# Side-chain swaps in a minibinder against an N-acetyltransferase

The target was an N-acetyltransferase, possibly a single domain of it.

Target sequence: MIRKYQKSDLDALMQIWLEGNLDAHDFIDPSYWHDNYELVKKELPNAQLYVDEEEGEIAGFVGMQGDYIAGIFVKRDYRCRGIGEKLIDFLKLRHDKLQLSVYEKNEAAISFYQNRGFKLVKKEIDQETGVADCLMEWDAYKLCLGIYNKYFFTMD

Starting binder: MDEKKFEKLFDELLEVLVKKAKEDGDEEMLAIIDEYEYLAKKTKEEDGNYEASRIQLKILPDLIEQVKKSKNKEAKKILKKIMKLLQ

The two are predicted to dock like this:
């Protein structure tokens, strides 16, 4: 069940955040994530947070800044069970557009989002880490127009 | 986008497609209607900022495909009006 963040969630979310970044971004020095842990812990409660709770346990969460997905994280033991898709579907029912940034080297994440209707918008170098970063976007209007044009060619 | 006009046209499209689906026994189309009604009900209960147009936009890709398959001239006309609103 997806619900809003509660203050008692913070320690669990921080563990999932750290675990997720270390697992997904082995091309970045682990010290980067450890060095930022306390700053993220301080700032995380200020984001718009949704938590997926499964049988009394936090399985994953998403942090939002308007239409921007600042991060989606799934607890290691709950991965490959559709939790990430569940969080994305939850957001699609509440937003007309979603954006996020994914490191270019995280090919699994890029494929996951492309299969979910996100498209690459641009690439740039993340100045903090020195690695290429992809801005991806899902837009409900553009998706519908694209499908219509595919099947019915042009509009009058 | 004019959400009220979009919602009205979306309802008209559904009505035309449901009528045809019942006549033809098109279980795939009827399943899409059931999904839409479920999502709308669930989201309305869970979200104080509910907007019907967001749920309708999520379902619309499936309806576009159904209009293509159905060769339903009235559904095509309604769909074209809907797409003009989204531009």
């Amino acid at each position: 069940m997806i619900r809003k963040y509660q203050k008692s969630d913070l320690d669990a979310l921080m563990q999932i955040w750290l675990e997720g970044n270390l697992d997904a971004h082995d091309f970045i020095d682990p010290s980067y994530w450890h060095d930022n842990y306390e700053l993220v812990k301080k700032e995380l409660p200020n984001a718009q947070l949704y938590v997926d709770e499964e049988e009394g346990e936090i399985a994953g969460f998403v942090g939002m800044q308007g239409d921007y997905i600042a991060g989606i994280f799934v607890k290691r033991d709950y991965r490959c069970r559709g939790i990430g898709e569940k969080l994305i579907d939850f957001l699609k029912l509440r937003h007309d557009k979603l954006q996020l940034s994914v490191y270019e080297k995280n090919e699994a994440a890029i494929s996951f989002y492309q299969n979910r209707g996100f498209k690459l918008v641009k690439k740039e170098i993340d100045q903090e880490t020195g690695v290429a970063d992809c801005l991806m976007e899902w837009d409900a209007y553009k998706l519908c127009l694209g499908i219509y044009n595919k099947y019915f060619f042009t509009m009058d | 986008m004019d959400e009220k006009k979009f919602e009205k046209l979306f309802d008209e499209l559904l009505e035309v497609l449901v009528k045809k689906a019942k006549e033809d026994g098109d279980e795939e189309m009827l399943a899409i209607i059931d999904e839409y009604e479920y999502l709308a009900k669930k989201t309305k209960e869970e979200d104080g900022n509910y907007e019907a147009s967001r749920i309708q936009l999520k379902i619309l890709p499936d309806l576009i495909e159904q209009v293509k398959k159905s060769k339903n001239k009235e559904a095509k006309k309604i769909l074209k009006k809907i797409m003009k609103l989204l531009q």

All structures and binding outcomes here were computed, and none has been tested by experiment.

## 1. L60Y/K80W

The first trial made the swaps L60Y/K80W in the starting binder, which served as the initial template. Binder L60, in helix 3, had rested against target C144, while K80, in helix 4, had only grazed target Y148. The predicted outcome for binding was a steep decline. The variant could not be placed reliably on the target, so its contacts were unknown. The larger rings may have crowded the interface, although their effects could not be separated.

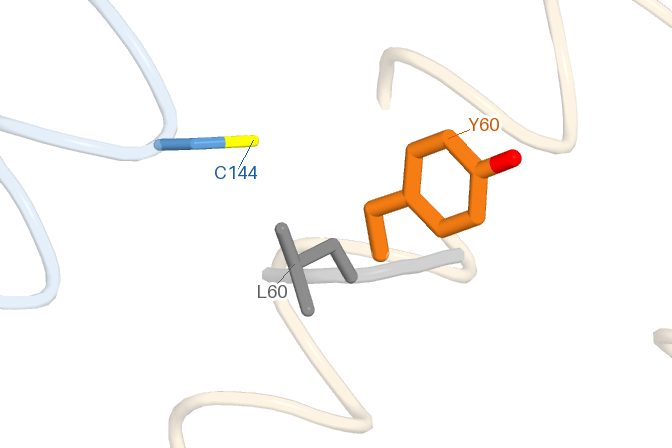
L60Y laid onto the template's pose near target C144, with the old side chain in gray, the new one in orange and the target in blue. Throughout, dashed lines are the polar contacts of just the one model drawn; the description keeps to bonds found in a majority of the models.

## 2. M83I/L86F

M83I/L86F altered helix 4, where M83 had contacted target Y148 and L86 had lain against target Y141 and L145. The modelling pointed to a large loss in affinity. No dependable binding arrangement emerged. Both replacements were hydrophobic, which suggested a problem of shape, from either the branched isoleucine, the broader phenylalanine or both.

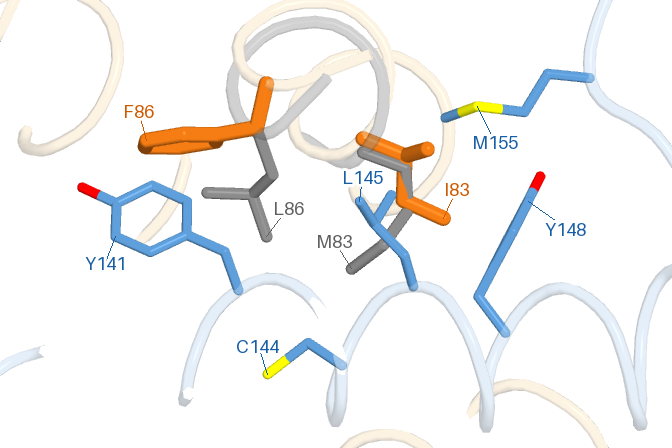
M83I/L86F laid onto the template's pose, with target Y141, L145 and Y148.

## 3. R54P

R54P replaced a helix 3 arginine that had touched target R94 and H95, hydrogen-bonded to the R94 backbone and formed a salt bridge with target D96. For this binder, the swap was predicted to help binding, and the variant became the template.

P54 sat against target L93, R94 and H95. Elsewhere, binder L57 reached target D96, binder I64 lost target C144, and binder E3 came near the like-charged D96. The compact ring may have fitted this surface well enough to outweigh the lost polar bonds.

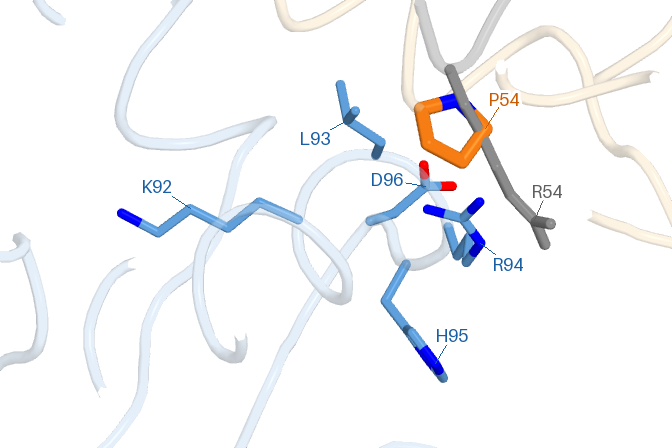
R54P beside target L93, R94, H95 and D96.

## 4. I55V/A75G

I55V/A75G shortened two side chains. I55, in helix 3, had leaned on target L93, whereas A75, in helix 4, had no consistent partner on the target. When the pair was introduced, the modelled complex was about as tight as before, and the template was kept. V55 only brushed L93, and G75 made no lasting contact. The extra methyl group of isoleucine apparently contributed little.

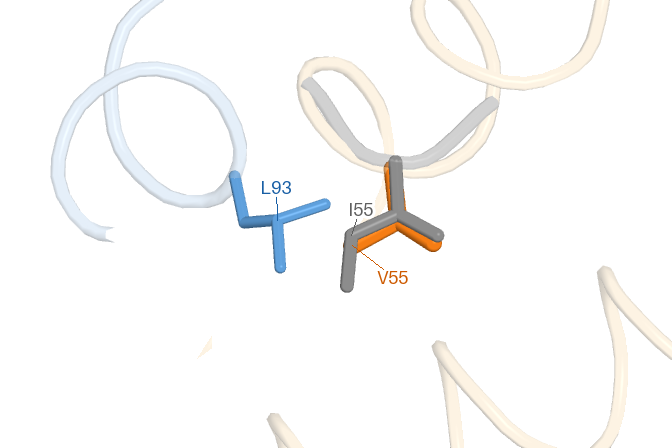
I55V next to target L93.

## 5. L57H/I64V

L57H/I64V changed two helix 3 residues. L57 had contacted target D96, A140 and Y141, and I64 had nestled among target I147, Y148, Y151 and F152. The computed result was a severe decline in binding. The variant had no trustworthy placement. A polar ring at position 57, a shorter side chain at 64, or both could have weakened the hydrophobic face of the helix.

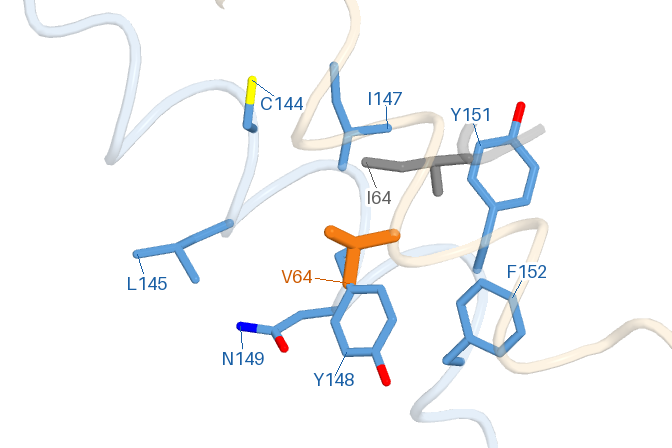
I64V laid onto the template's pose among target I147, Y148, Y151 and F152.

## 6. L57V/K76W

L57V/K76W again replaced the leucine facing target D96, A140 and Y141, along with a helix 4 lysine that had lain against target F152. The prediction read as a large loss in affinity.

V57 kept A140 and Y141 but no longer reached D96. W76 met target M155 instead of F152, and binder L79 lost target Y148 and F152. Disturbed packing around these aromatic residues was a plausible cause, though neither swap was tested alone.

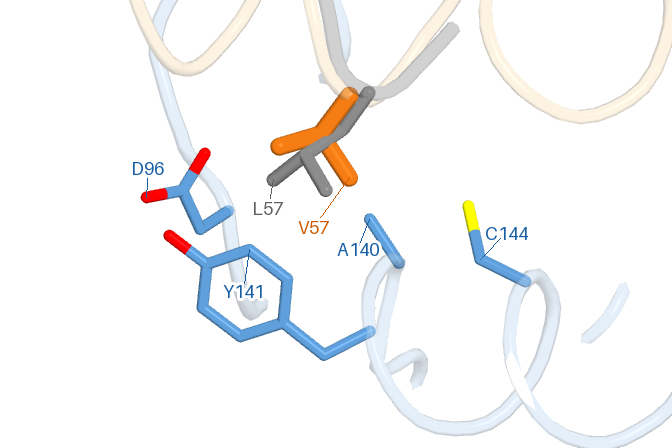
L57V with target D96, A140, Y141 and C144.

## 7. E3K/K58Y

E3K/K58Y reversed a charge in helix 1 and placed a ring in helix 3. E3 had sat close to the similarly negative target D96, and K58 had touched target L93. Together the swaps helped predicted binding, and both were carried into the template.

K3 formed a salt bridge with D96, Y58 spread across target K92 and L93, and binder I64 regained target C144. Turning repulsion into attraction and broadening the packing surface could each have contributed.

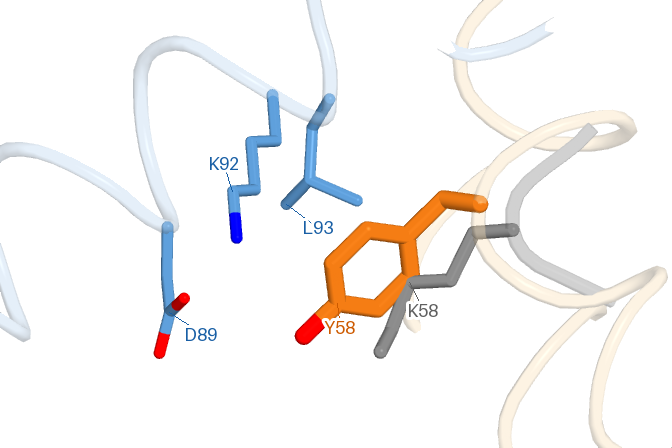
K58Y alongside target D89, K92 and L93.

## 8. L60F

L60F enlarged the helix 3 leucine that had rested on target C144. With this swap, the modelled complex was weaker. F60 still touched C144, but binder L86 lost target L145. The ring may have nudged helix 4 away from the target, a reading compatible with the tyrosine variant in trial 1.

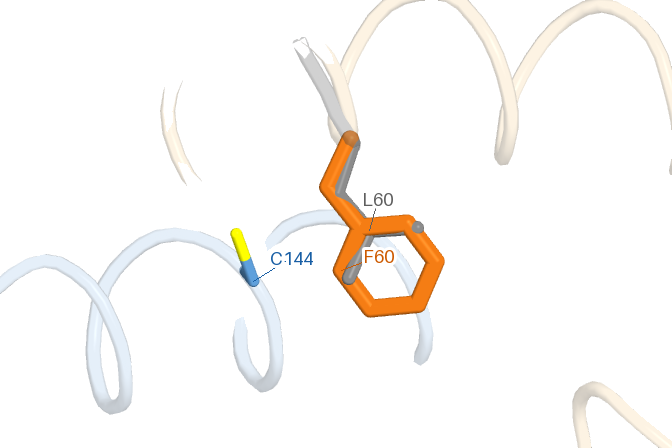
L60F next to target C144.

## 9. T43A/P54R

T43A/P54R trimmed a helix 2 threonine that had skimmed target L93 and R94, and restored arginine where proline had contacted target R94 and H95. The expected effect on binding was a decline.

A43 had no persistent contact, while R54 touched R94 and recovered the hydrogen bond to its backbone. However, the salt bridges from binder K3 to target D96 and from binder E46 to target R94 disappeared. The long, positive arginine may have disturbed these pairs. This agreed with the preference for proline in trial 3, although T43A could have shared responsibility.

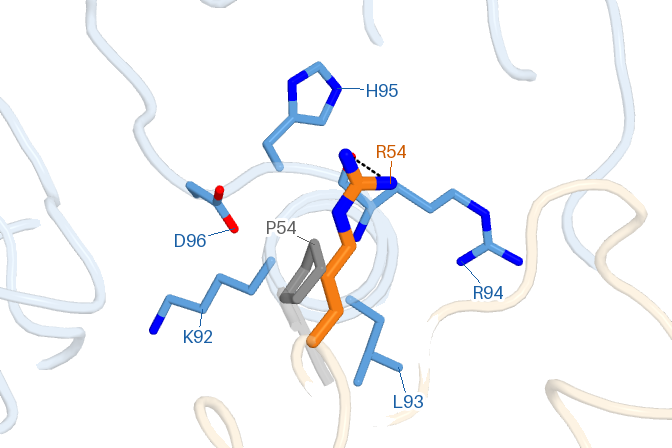
P54R with target R94, H95 and D96.

## 10. Q87Y

Q87Y replaced the binder's C-terminal loop residue, which had touched target L145. The calculation indicated no real difference in affinity, so the swap was not retained. Y87 also lay against L145, and binder M83 gained contact with target C144 as binder I64 lost it. The ring found no additional partner, which may explain the lack of change.

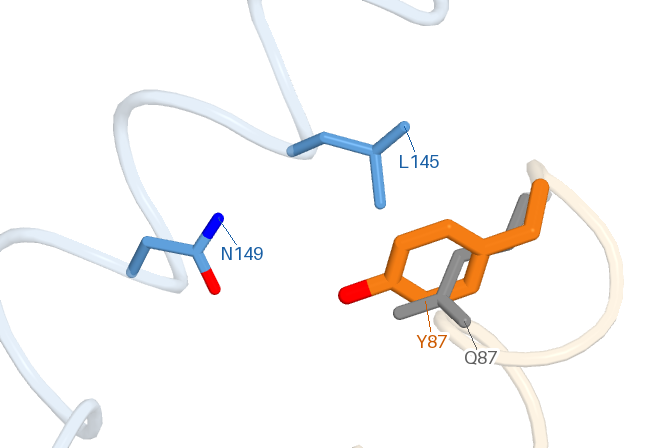
Q87Y near target L145 and N149.

## 11. P61L

P61L removed a helix 3 proline that had fitted against target C144 and I147. This swap was predicted to hinder binding greatly. No reliable complex was obtained, leaving no contacts to explain the result. Leucine usually suits a helix better than proline, so this site probably depended on the compact ring or on the backbone shape it imposed.

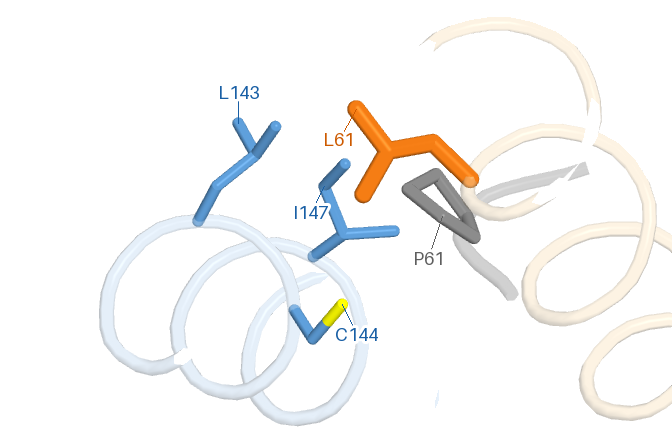
P61L laid onto the template's pose beside target L143, C144 and I147.

## 12. L57M/L79P

L57M/L79P exchanged two leucines. L57, in helix 3, had contacted target A140 and Y141, and L79, in helix 4, had contacted target Y148 and F152. Once both swaps were made, the predicted complex was much weaker.

Both new residues kept those partners, and M57 added target C144. Binder V67 gained target F152, while binder I64 lost C144. These contacts did not explain so large a drop. Proline may have destabilized helix 4, but an effect of M57 could not be excluded.

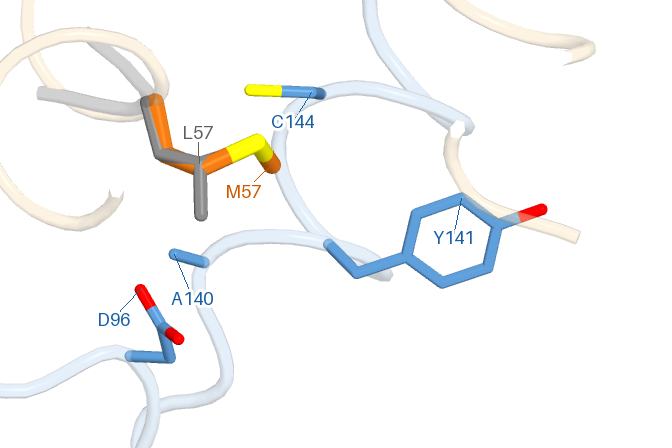
L57M with target A140, Y141 and C144.

## 13. K68V/K80Y

K68V/K80Y removed two lysines. K68, in helix 3, had lain along target Y151 and F152 and hydrogen-bonded to the Y151 backbone, while K80, in helix 4, had scarcely reached target Y148. The computed outcome for binding was essentially no change, and the template stood.

The binder nevertheless sat differently, with V68 against target A140 and Y141, and Y80 against target K92, L93, W138 and C144. The result therefore said little about either swap in the original orientation.

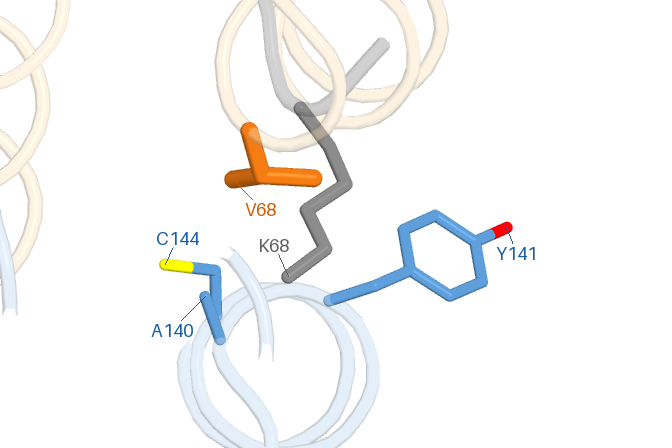
K68V near target A140, Y141 and C144, with the old binder laid onto the new pose.

## 14. E46Y/I55V

E46Y/I55V replaced a helix 2 glutamate that had formed a salt bridge with target R94, and shortened the helix 3 isoleucine beside target L93. The modelling suggested a gain in affinity, and this variant became the template.

Y46 lay against target R3, K4, Y50 and F90 and hydrogen-bonded to the K4 backbone, while V55 stayed on L93. The tyrosine's new patch seemed the likelier cause, since the I55V variant in trial 4 had changed little, but E46Y was not tested alone.

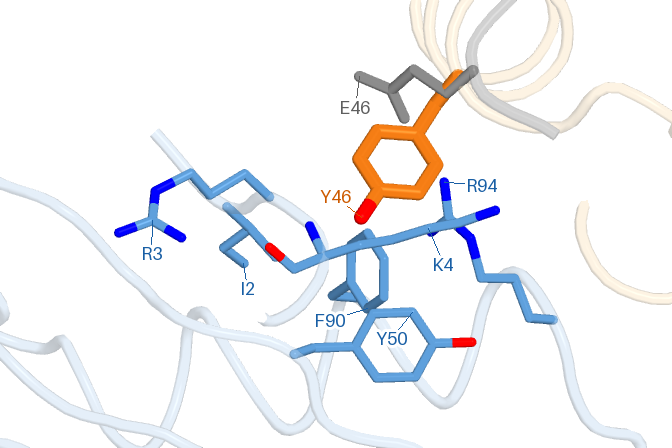
E46Y among target R3, K4, Y50, F90 and R94.

## 15. T43N/P61W

T43N/P61W changed the helix 2 threonine at the fringe of target L93 and R94, and the helix 3 proline seated on target C144 and I147. The pair strongly hindered predicted binding. The binder's position was too uncertain to assign contacts. As with leucine in trial 11, a bulky residue probably fitted poorly at position 61, though the role of T43N remained unknown.

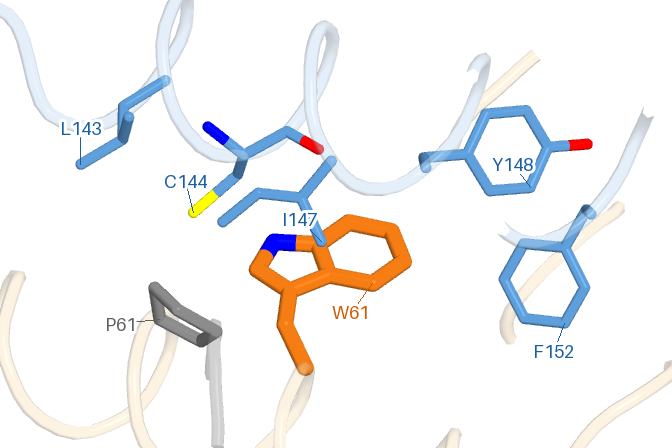
P61W with target L143, C144, I147 and Y148.

## 16. D47E/K68M

D47E/K68M lengthened a loop aspartate that had lain against target R94 in a salt bridge. It also replaced the helix 3 lysine that had contacted target Y151 and F152 and bonded to the Y151 backbone. With both swaps, the modelled complex was about equally tight, and neither was kept.

E47 preserved the salt bridge, and M68 touched target Y148, Y151 and F152 without the hydrogen bond. Binder E65 gained target I147 and a salt bridge with target K150, and binder K69 reached Y151. Conversely, binder Y46 lost its packing against target K4, and binder I64 and K76 lost F152. Gains and losses apparently cancelled.

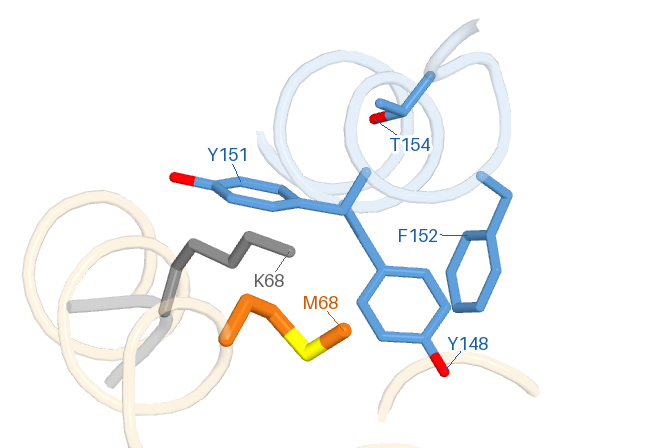
K68M beside target Y148, Y151, F152 and T154.

## The best design and the target's preferences

The best design came from trial 14 and carried E3K/E46Y/R54P/I55V/K58Y. It was predicted to bind far better than the starting binder, and its interface was modelled with confidence.

Final binder: MDKKKFEKLFDELLEVLVKKAKEDGDEEMLAIIDEYEYLAKKTKEYDGNYEASPVQLYILPDLIEQVKKSKNKEAKKILKKIMKLLQ

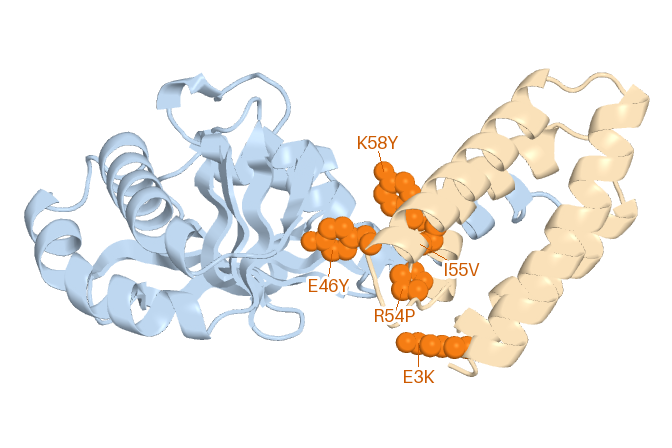
The whole final complex, with the target in pale blue, the binder in pale orange and the side chains that differ from the start as orange spheres.

The predictions favored a closely fitted hydrophobic face against the target's helical stretch from A140 to F152. Binder L57, L60, P61 and I64 supplied it from helix 3, and L79, M83 and L86 from helix 4. Single swaps supported leucine over phenylalanine at position 60 and proline over leucine at 61, whereas evidence for the others came from paired swaps.

Around target D89 to D96, the predictions favored a compact proline at binder position 54 and, as a pair, a positive residue at 3 and a tyrosine at 58. The best design also placed a tyrosine at 46 against target R3, K4, Y50 and F90, and kept an acidic residue at 47 for target R94. Either isoleucine or valine appeared acceptable at 55.

The changes to avoid, by these predictions, were added bulk at binder positions 60 and 61 and a return to arginine at 54. Less certainly, they included proline at 79 and reshaping the other side chains that met the target's hydrophobic stretch.